The target was a PepSY domain-containing protein from Macrococcus, with the sequence: MKLKSIIAGTTLILIAGYFFSLRYQLKNPAKVLAEIKQQYTDVEGGYIDYTPENYKKLGLETTIYRGGVITTTSEYDFIADAYSGELIDTTEITTV

The site spanned several strands, a short loop and the C-terminal tail, mixing glutamates and threonines with hydrophobic side chains. The starting binder was a nanobody: QVQLQESGGGLVQAGGSLRLSCAASGNTDSINRMGWYRQAPGKEREFVASINRGGSANYADSVKGRFTISRDNAKNTVYLQMNSLKPEDTAVYYCAVKVITFGDYPRRELYWGQGTQVTVSS

Folding the sequences together gives this model.
Amino acid sequence: MKLKSIIAGTTLILIAGYFFSLRYQLKNPAKVLAEIKQQYTDVEGGYIDYTPENYKKLGLETTIYRGGVITTTSEYDFIADAYSGELIDTTEITTV
Amino acid sequence: QVQLQESGGGLVQAGGSLRLSCAASGNTDSINRMGWYRQAPGKEREFVASINRGGSANYADSVKGRFTISRDNAKNTVYLQMNSLKPEDTAVYYCAVKVITFGDYPRRELYWGQGTQVTVSS
């Protein structure tokens, strides 16, 4: 077995593994927050927890980020899909 | 900071009405949500009503249809109109406001009034 064949096979496995890992990469939480904020009006600020969580509810099982958005009038909690960045749920905080 | 002064409590017969007021002073530009809580003897403080800066109100189920919260942003004052009062409404009523400030993370500060006694006799 030639040394060039072993090196070439190892390189191909590493390249394939790299591209495979890209398909399961979580979206950057800062980018997710920025995109979520665009779905509200008059945003004054927001935050996102960088620690992803497993989420299982109503037939949906995925990884999420939790965060919040503050507008000129209101405060909201949100849950976003960590892979797509899509808003899963949002709730206005109605207590003081 | 923010200081709160409540007024309008007192003694009233069942079926009667009272209007509570709470005036905020100090650094009031950062006030977000304002509201009322109450605490009866031997019970935990409970939510009554709140109102956001835009005037959208939320109520505890026990007071819906009888109590109305409102706010005057120019005066930094929140009101609670209490109608059809019941002996079960007897409590100390506390004004609360939430101030939100921004840095690396939003910081929330909760300010409370001193409380005003409401007593509803049967």

No binder described here was made or assayed; all structures and binding effects were computed. Numbering is sequential along each chain and follows no antibody scheme. Each mutant was derived from the current lead, initially the starting nanobody.

In R53N/F102M, CDR2 residue R53 had formed a salt bridge with target E44 and hydrogen bonds to the T72 and T73 backbone, while F102 in CDR3 had rested on target E44, G45 and I70. Predicted binding remained comparable, and the mutations were not kept. Methionine covered the same patch, and asparagine retained the T72 bond but lost the salt bridge, suggesting that neither ring nor charge was essential.

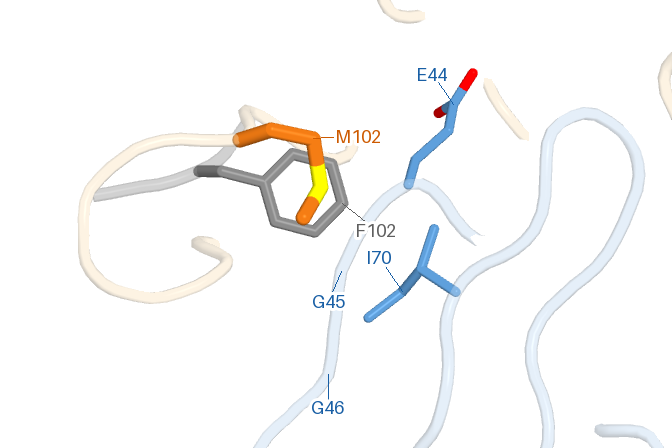
F102M near target E44, G45 and I70, with the old side chain gray, the new one orange and target residues blue. Here and below, any dashes link polar atoms that lie close in one sampled model; only those that persist from model to model count as bonds in the text.

A57T/Y105D/P106F changed two residues without lasting target contacts and a CDR3 proline that lay against target Y47 and I70. Set against the current lead, the mutant was indistinguishable in modelled binding and was dropped. F106 met the same partners and T57 and D105 found none, which probably explained the tie.

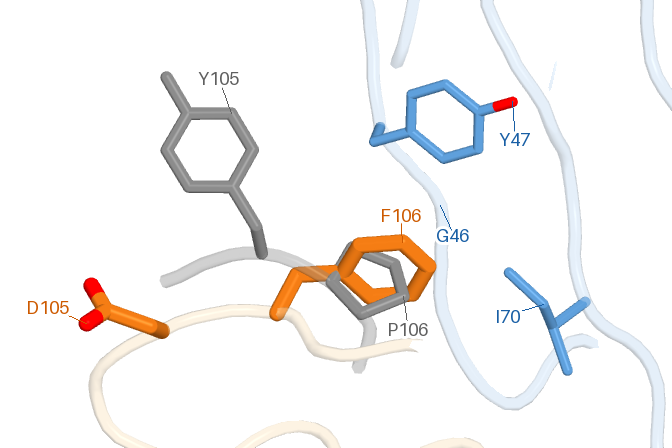
P106F and Y105D with target G46, Y47 and I70.

N52G replaced a CDR2 side chain that touched target T73 and hydrogen-bonded to S74 and E92. In predicted binding, the advantage went to the current lead. Glycine kept none of these contacts, and binder R33 also lost its salt bridge to target E92, so the asparagine may have organized a wider polar network.

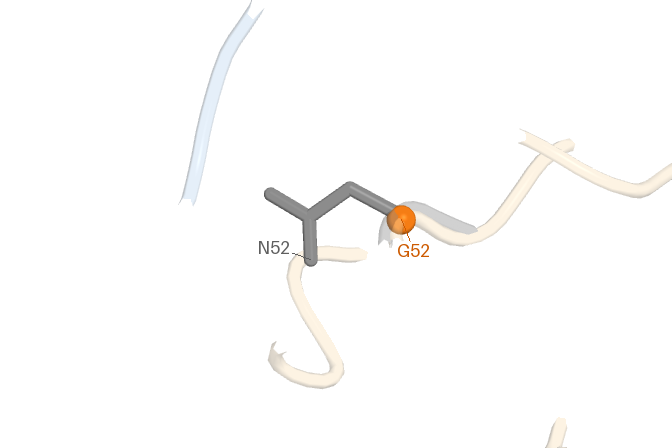
N52G, with the old binder superimposed on the new pose.

S50F altered a CDR2 serine that hydrogen-bonded to the backbone of target T94. Computed binding deteriorated sharply. The mutant could not be placed reliably on the target; a phenyl ring cannot supply that bond and probably crowded the tail.

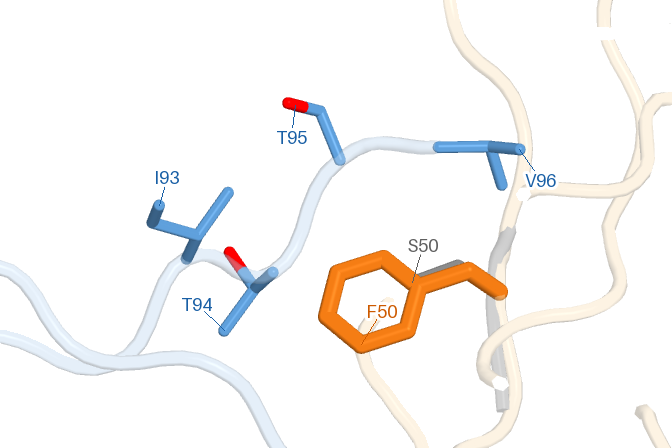
S50F overlaid on the earlier pose beside target I93 to V96.

In N32R/K98Y, CDR1 residue N32 had grazed target I70, T71, T73 and S74, while K98 in CDR3 had paired with target E75 and touched V96. Compared with the current lead, the mutant's predicted binding was inferior. R32 gained a salt bridge to target E44, but Y98 merely leaned on E75 and V96. Losing the charge beside E75 may have outweighed the gain, though neither mutation was isolated.

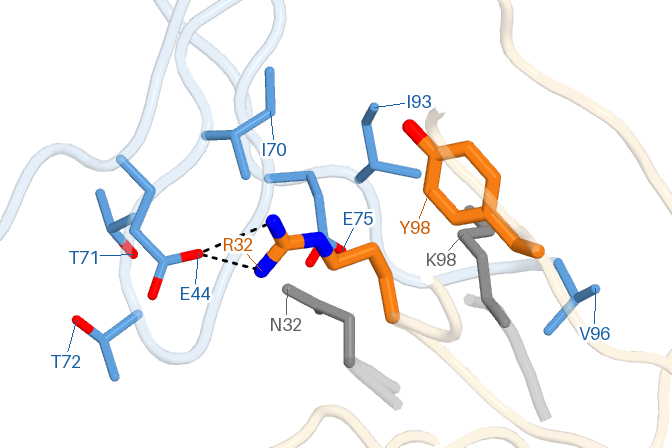
N32R and K98Y with target E44, I70, E75 and V96.

P106F/L110N changed the proline against target Y47 and I70 and a CDR3 leucine against target V96. The predicted advantage went to the mutant, which became the current lead. F106 kept both partners, N110 only brushed V96, and binder K98 gained a hydrogen bond to the target T95 backbone. Since P106F had earlier been part of a tie, L110N may have contributed, but the contacts gave no clear explanation.

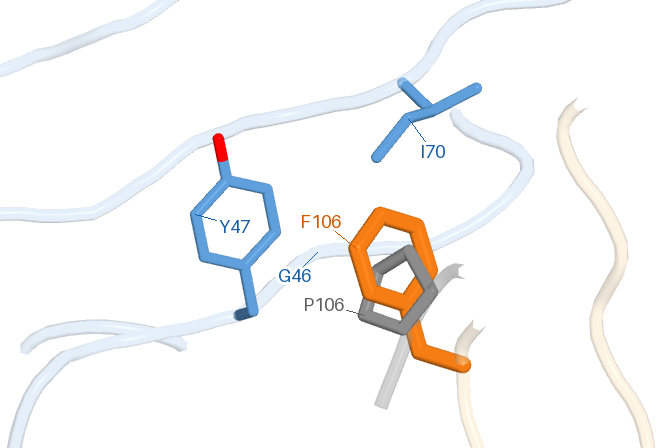
P106F beside target G46, Y47 and I70.

R33P/A96V/K98R altered three residues touching target V96. R33 had also bonded to target E92 and the I93 backbone, and K98 to target E75 and the T95 backbone. Modelled binding deteriorated greatly, leaving no credible complex. Proline would remove the arginine's bonds and could distort CDR1, although the other mutations might have shared the blame.

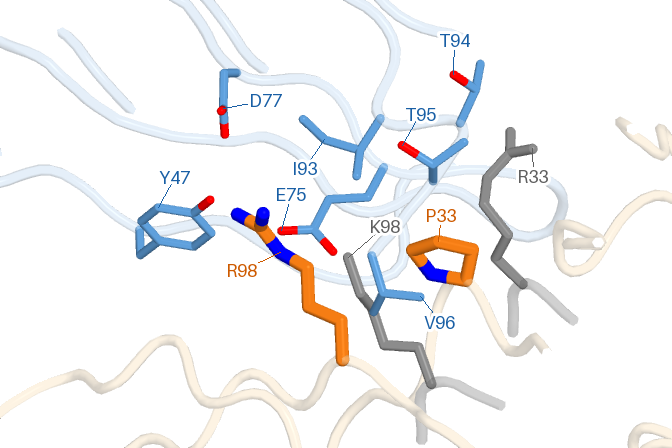
R33P and K98R with target E75 and I93 to V96.

In G54L/R108L, the CDR2 glycine had skimmed target T73, while the CDR3 arginine had paired with target E75 and lain against Y47, hydrogen-bonding to it. Beside the current lead, the mutant was far inferior in predicted binding. No dependable pose emerged, perhaps because leucine could not replace the arginine's polar bonds or fit where glycine had.

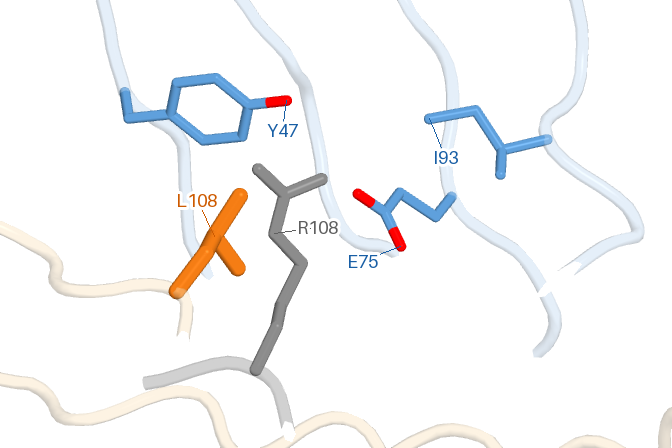
R108L near target Y47, E75 and I93.

S50Y/F106Y/N110P replaced the serine bonded to target T94, the ring on target Y47 and I70, and the asparagine at the edge of target V96. Computed binding favored the current lead by a wide margin, and the mutant's placement was uncertain. As with S50F, bulk at binder position 50 was a plausible cause, here not separable from the other changes.

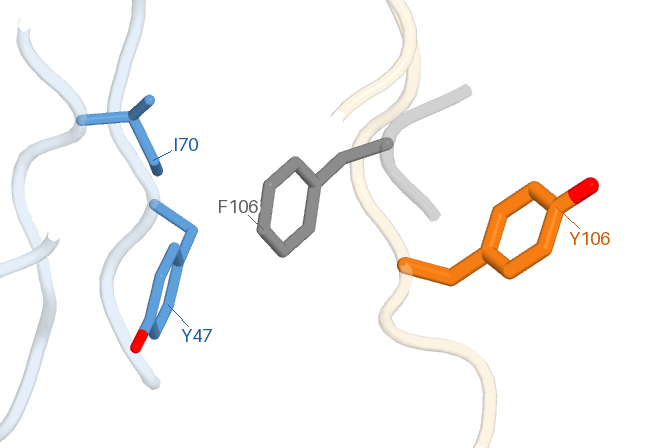
F106Y overlaid on the earlier pose beside target Y47 and I70.

K98R alone exchanged the lysine that engaged target E75, T95 and V96. Predicted binding improved, and this mutant became the current lead. Arginine kept only the E75 salt bridge, while binder R108 lost its own and N110 settled against target V96. The broad guanidinium group may have paired better with the carboxylate. The result also pointed to R33P or A96V as the trouble in the earlier triple mutant.

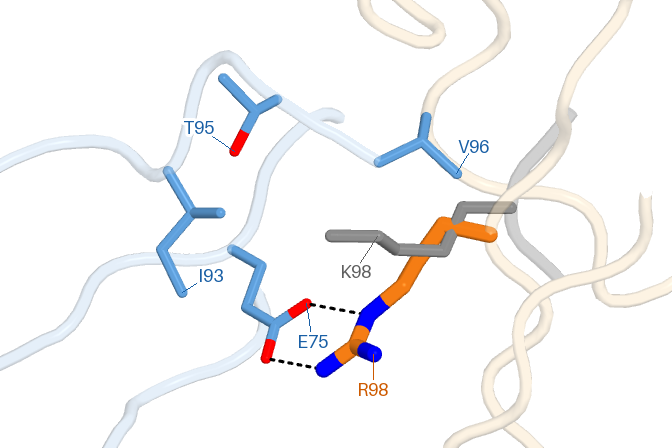
K98R with target E75, I93, T95 and V96.

R98F then replaced this partner of target E75. Set against the current lead, the mutant showed far inferior modelled binding and no trustworthy pose. Together with the mutant containing K98Y, it suggested that this position needed a positive charge to answer the glutamate.

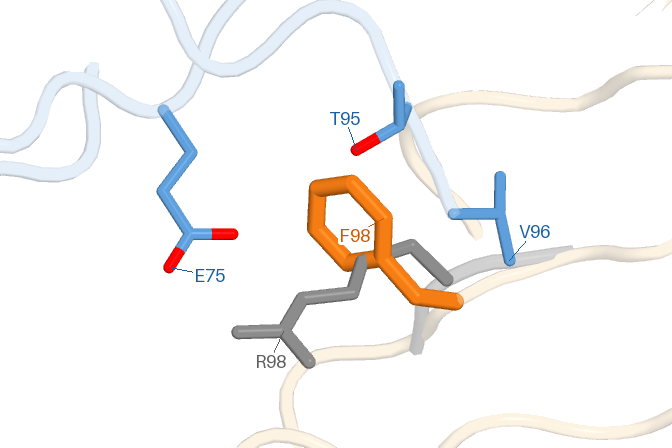
R98F overlaid on the earlier pose near target E75, T95 and V96.

In N32F/Y105G, N32 had lightly touched the target between I70 and E75, and Y105 had no persistent partner. The advantage in predicted binding lay with the current lead. F32 pressed against target I70, T73, S74 and E75, but binder R33 switched from target E92 to E75, and binder N52 lost its bond to S74. The ring may have disturbed these neighbors, or glycine may have loosened CDR3.

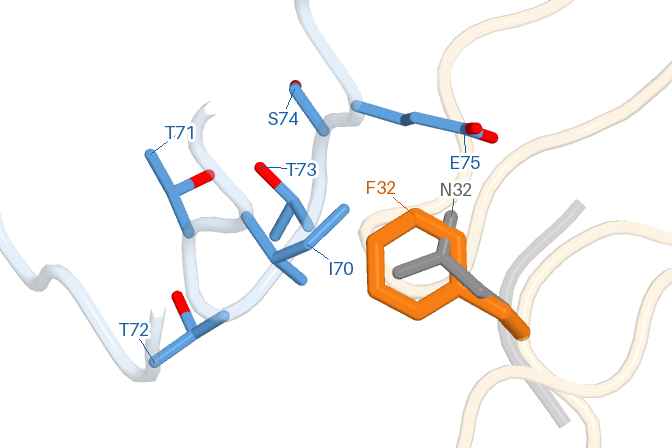
N32F with target I70 to E75.

N32W/R33L/F102L changed the same loosely engaged asparagine, the arginine linking target E92 with the tail, and the phenylalanine on target E44, G45 and I70. Computed binding improved, and all three mutations entered the current lead. W32 lay on target I70 and S74 and hydrogen-bonded to the T71 backbone, L33 met target T94 and T95, and L102 retained target E44 and I70. Binder R108 regained its salt bridge, while those of positions 33 and 53 disappeared. An indole offers both surface and a hydrogen-bond donor, which may have helped, but the gain belonged to the combination.

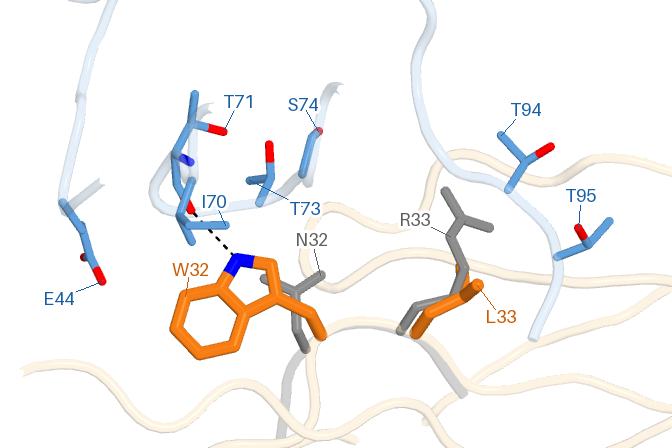
R33L and N32W with target I70, T71, S74, T94 and T95.

L33R/N52S/L102F reverted the leucines on target T94 and T95 and on E44 and I70, and shortened the asparagine bonded to target S74 and E92. Against the current lead, predicted binding was far inferior. S52 reached only target T73, R33 contacted the tail without recovering E92, and F102 lay on target G45, G46 and I70. Binder R53 also lost its hydrogen bonds to the target loop. As with N52G, a disrupted CDR2 network was a likely contributor.

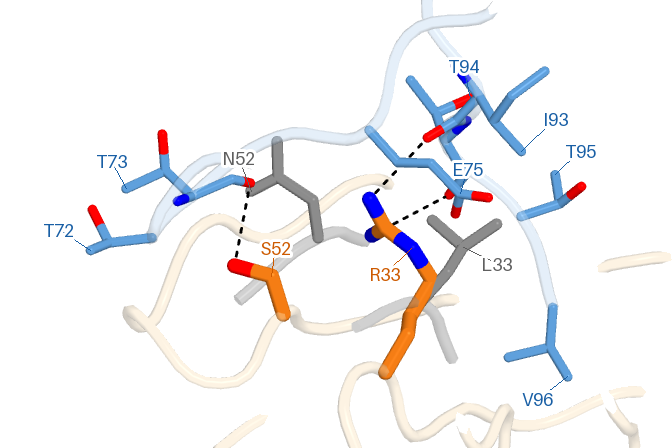
L33R and N52S with target T72, T73 and I93 to V96.

W32Y/L33N/R108L altered the residues contacting, respectively, target I70, T71 and S74; T94 and T95; and Y47 and E75. The current lead held a large advantage in expected binding. With no reliable complex to inspect, the cause remained open, although both mutants carrying R108L had fared badly.

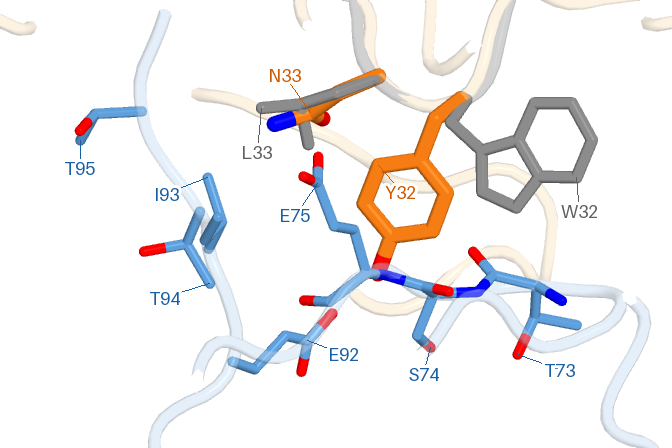
W32Y and L33N overlaid on the earlier pose near target S74, E75, T94 and T95.

In L33F/S50N/R108H, L33 had touched target T94 and T95, S50 had bonded to the T94 backbone, and R108 had held target Y47 and E75. Predicted binding deteriorated severely, and no convincing pose was found. Larger residues may have crowded the tail, while histidine, shorter and mostly neutral, was probably a poor substitute for arginine.

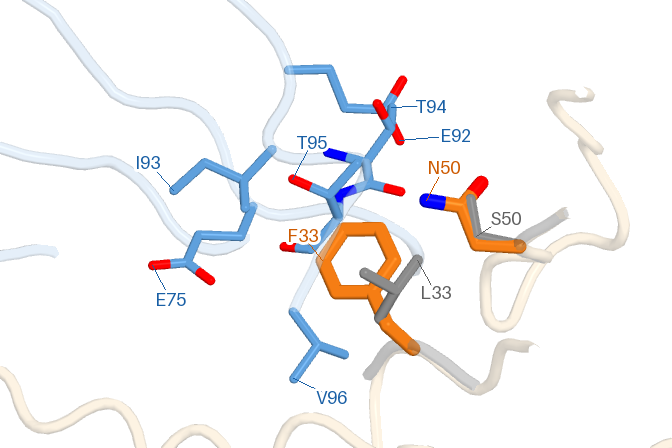
L33F and S50N overlaid on the earlier pose near target E75 and E92 to V96.

The best design overall carried N32W/R33L/K98R/F102L/P106F/L110N. It was predicted to bind far better than the starting nanobody, with a confidently modelled interface and the sequence: QVQLQESGGGLVQAGGSLRLSCAASGNTDSIWLMGWYRQAPGKEREFVASINRGGSANYADSVKGRFTISRDNAKNTVYLQMNSLKPEDTAVYYCAVRVITLGDYFRRENYWGQGTQVTVSS

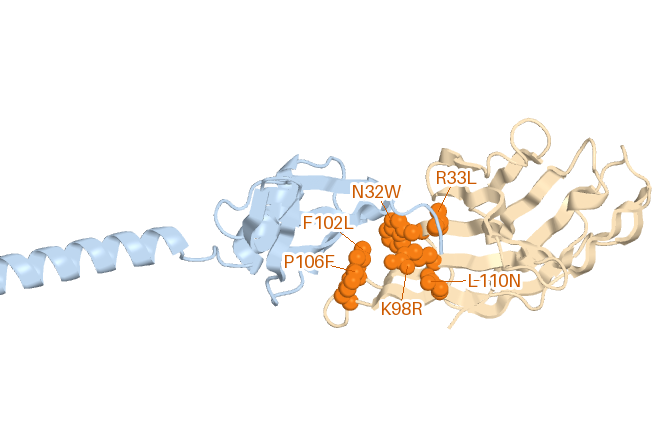
The final complex, with the target pale blue, the binder pale orange and side chains that differ from the start as orange spheres.

The predictions favored a binder that met target E75 with positive charge, preferably arginine at position 98 and, on less direct evidence, at 108. In CDR2 they favored a small serine at 50 against the target T94 backbone and asparagine at 52 bridging target S74 and E92. Around these polar anchors, binder W32, I100, L102 and F106 covered target I70, with F106 also reaching Y47 and L33 resting on the tail; W32, L33 and L102 were supported only as a set. The predictions argued against aromatic residues at binder positions 50 and 98, shortening N52, and combinations that removed R108. Salt bridges to target E44 and E92 appeared dispensable, since the best design had neither.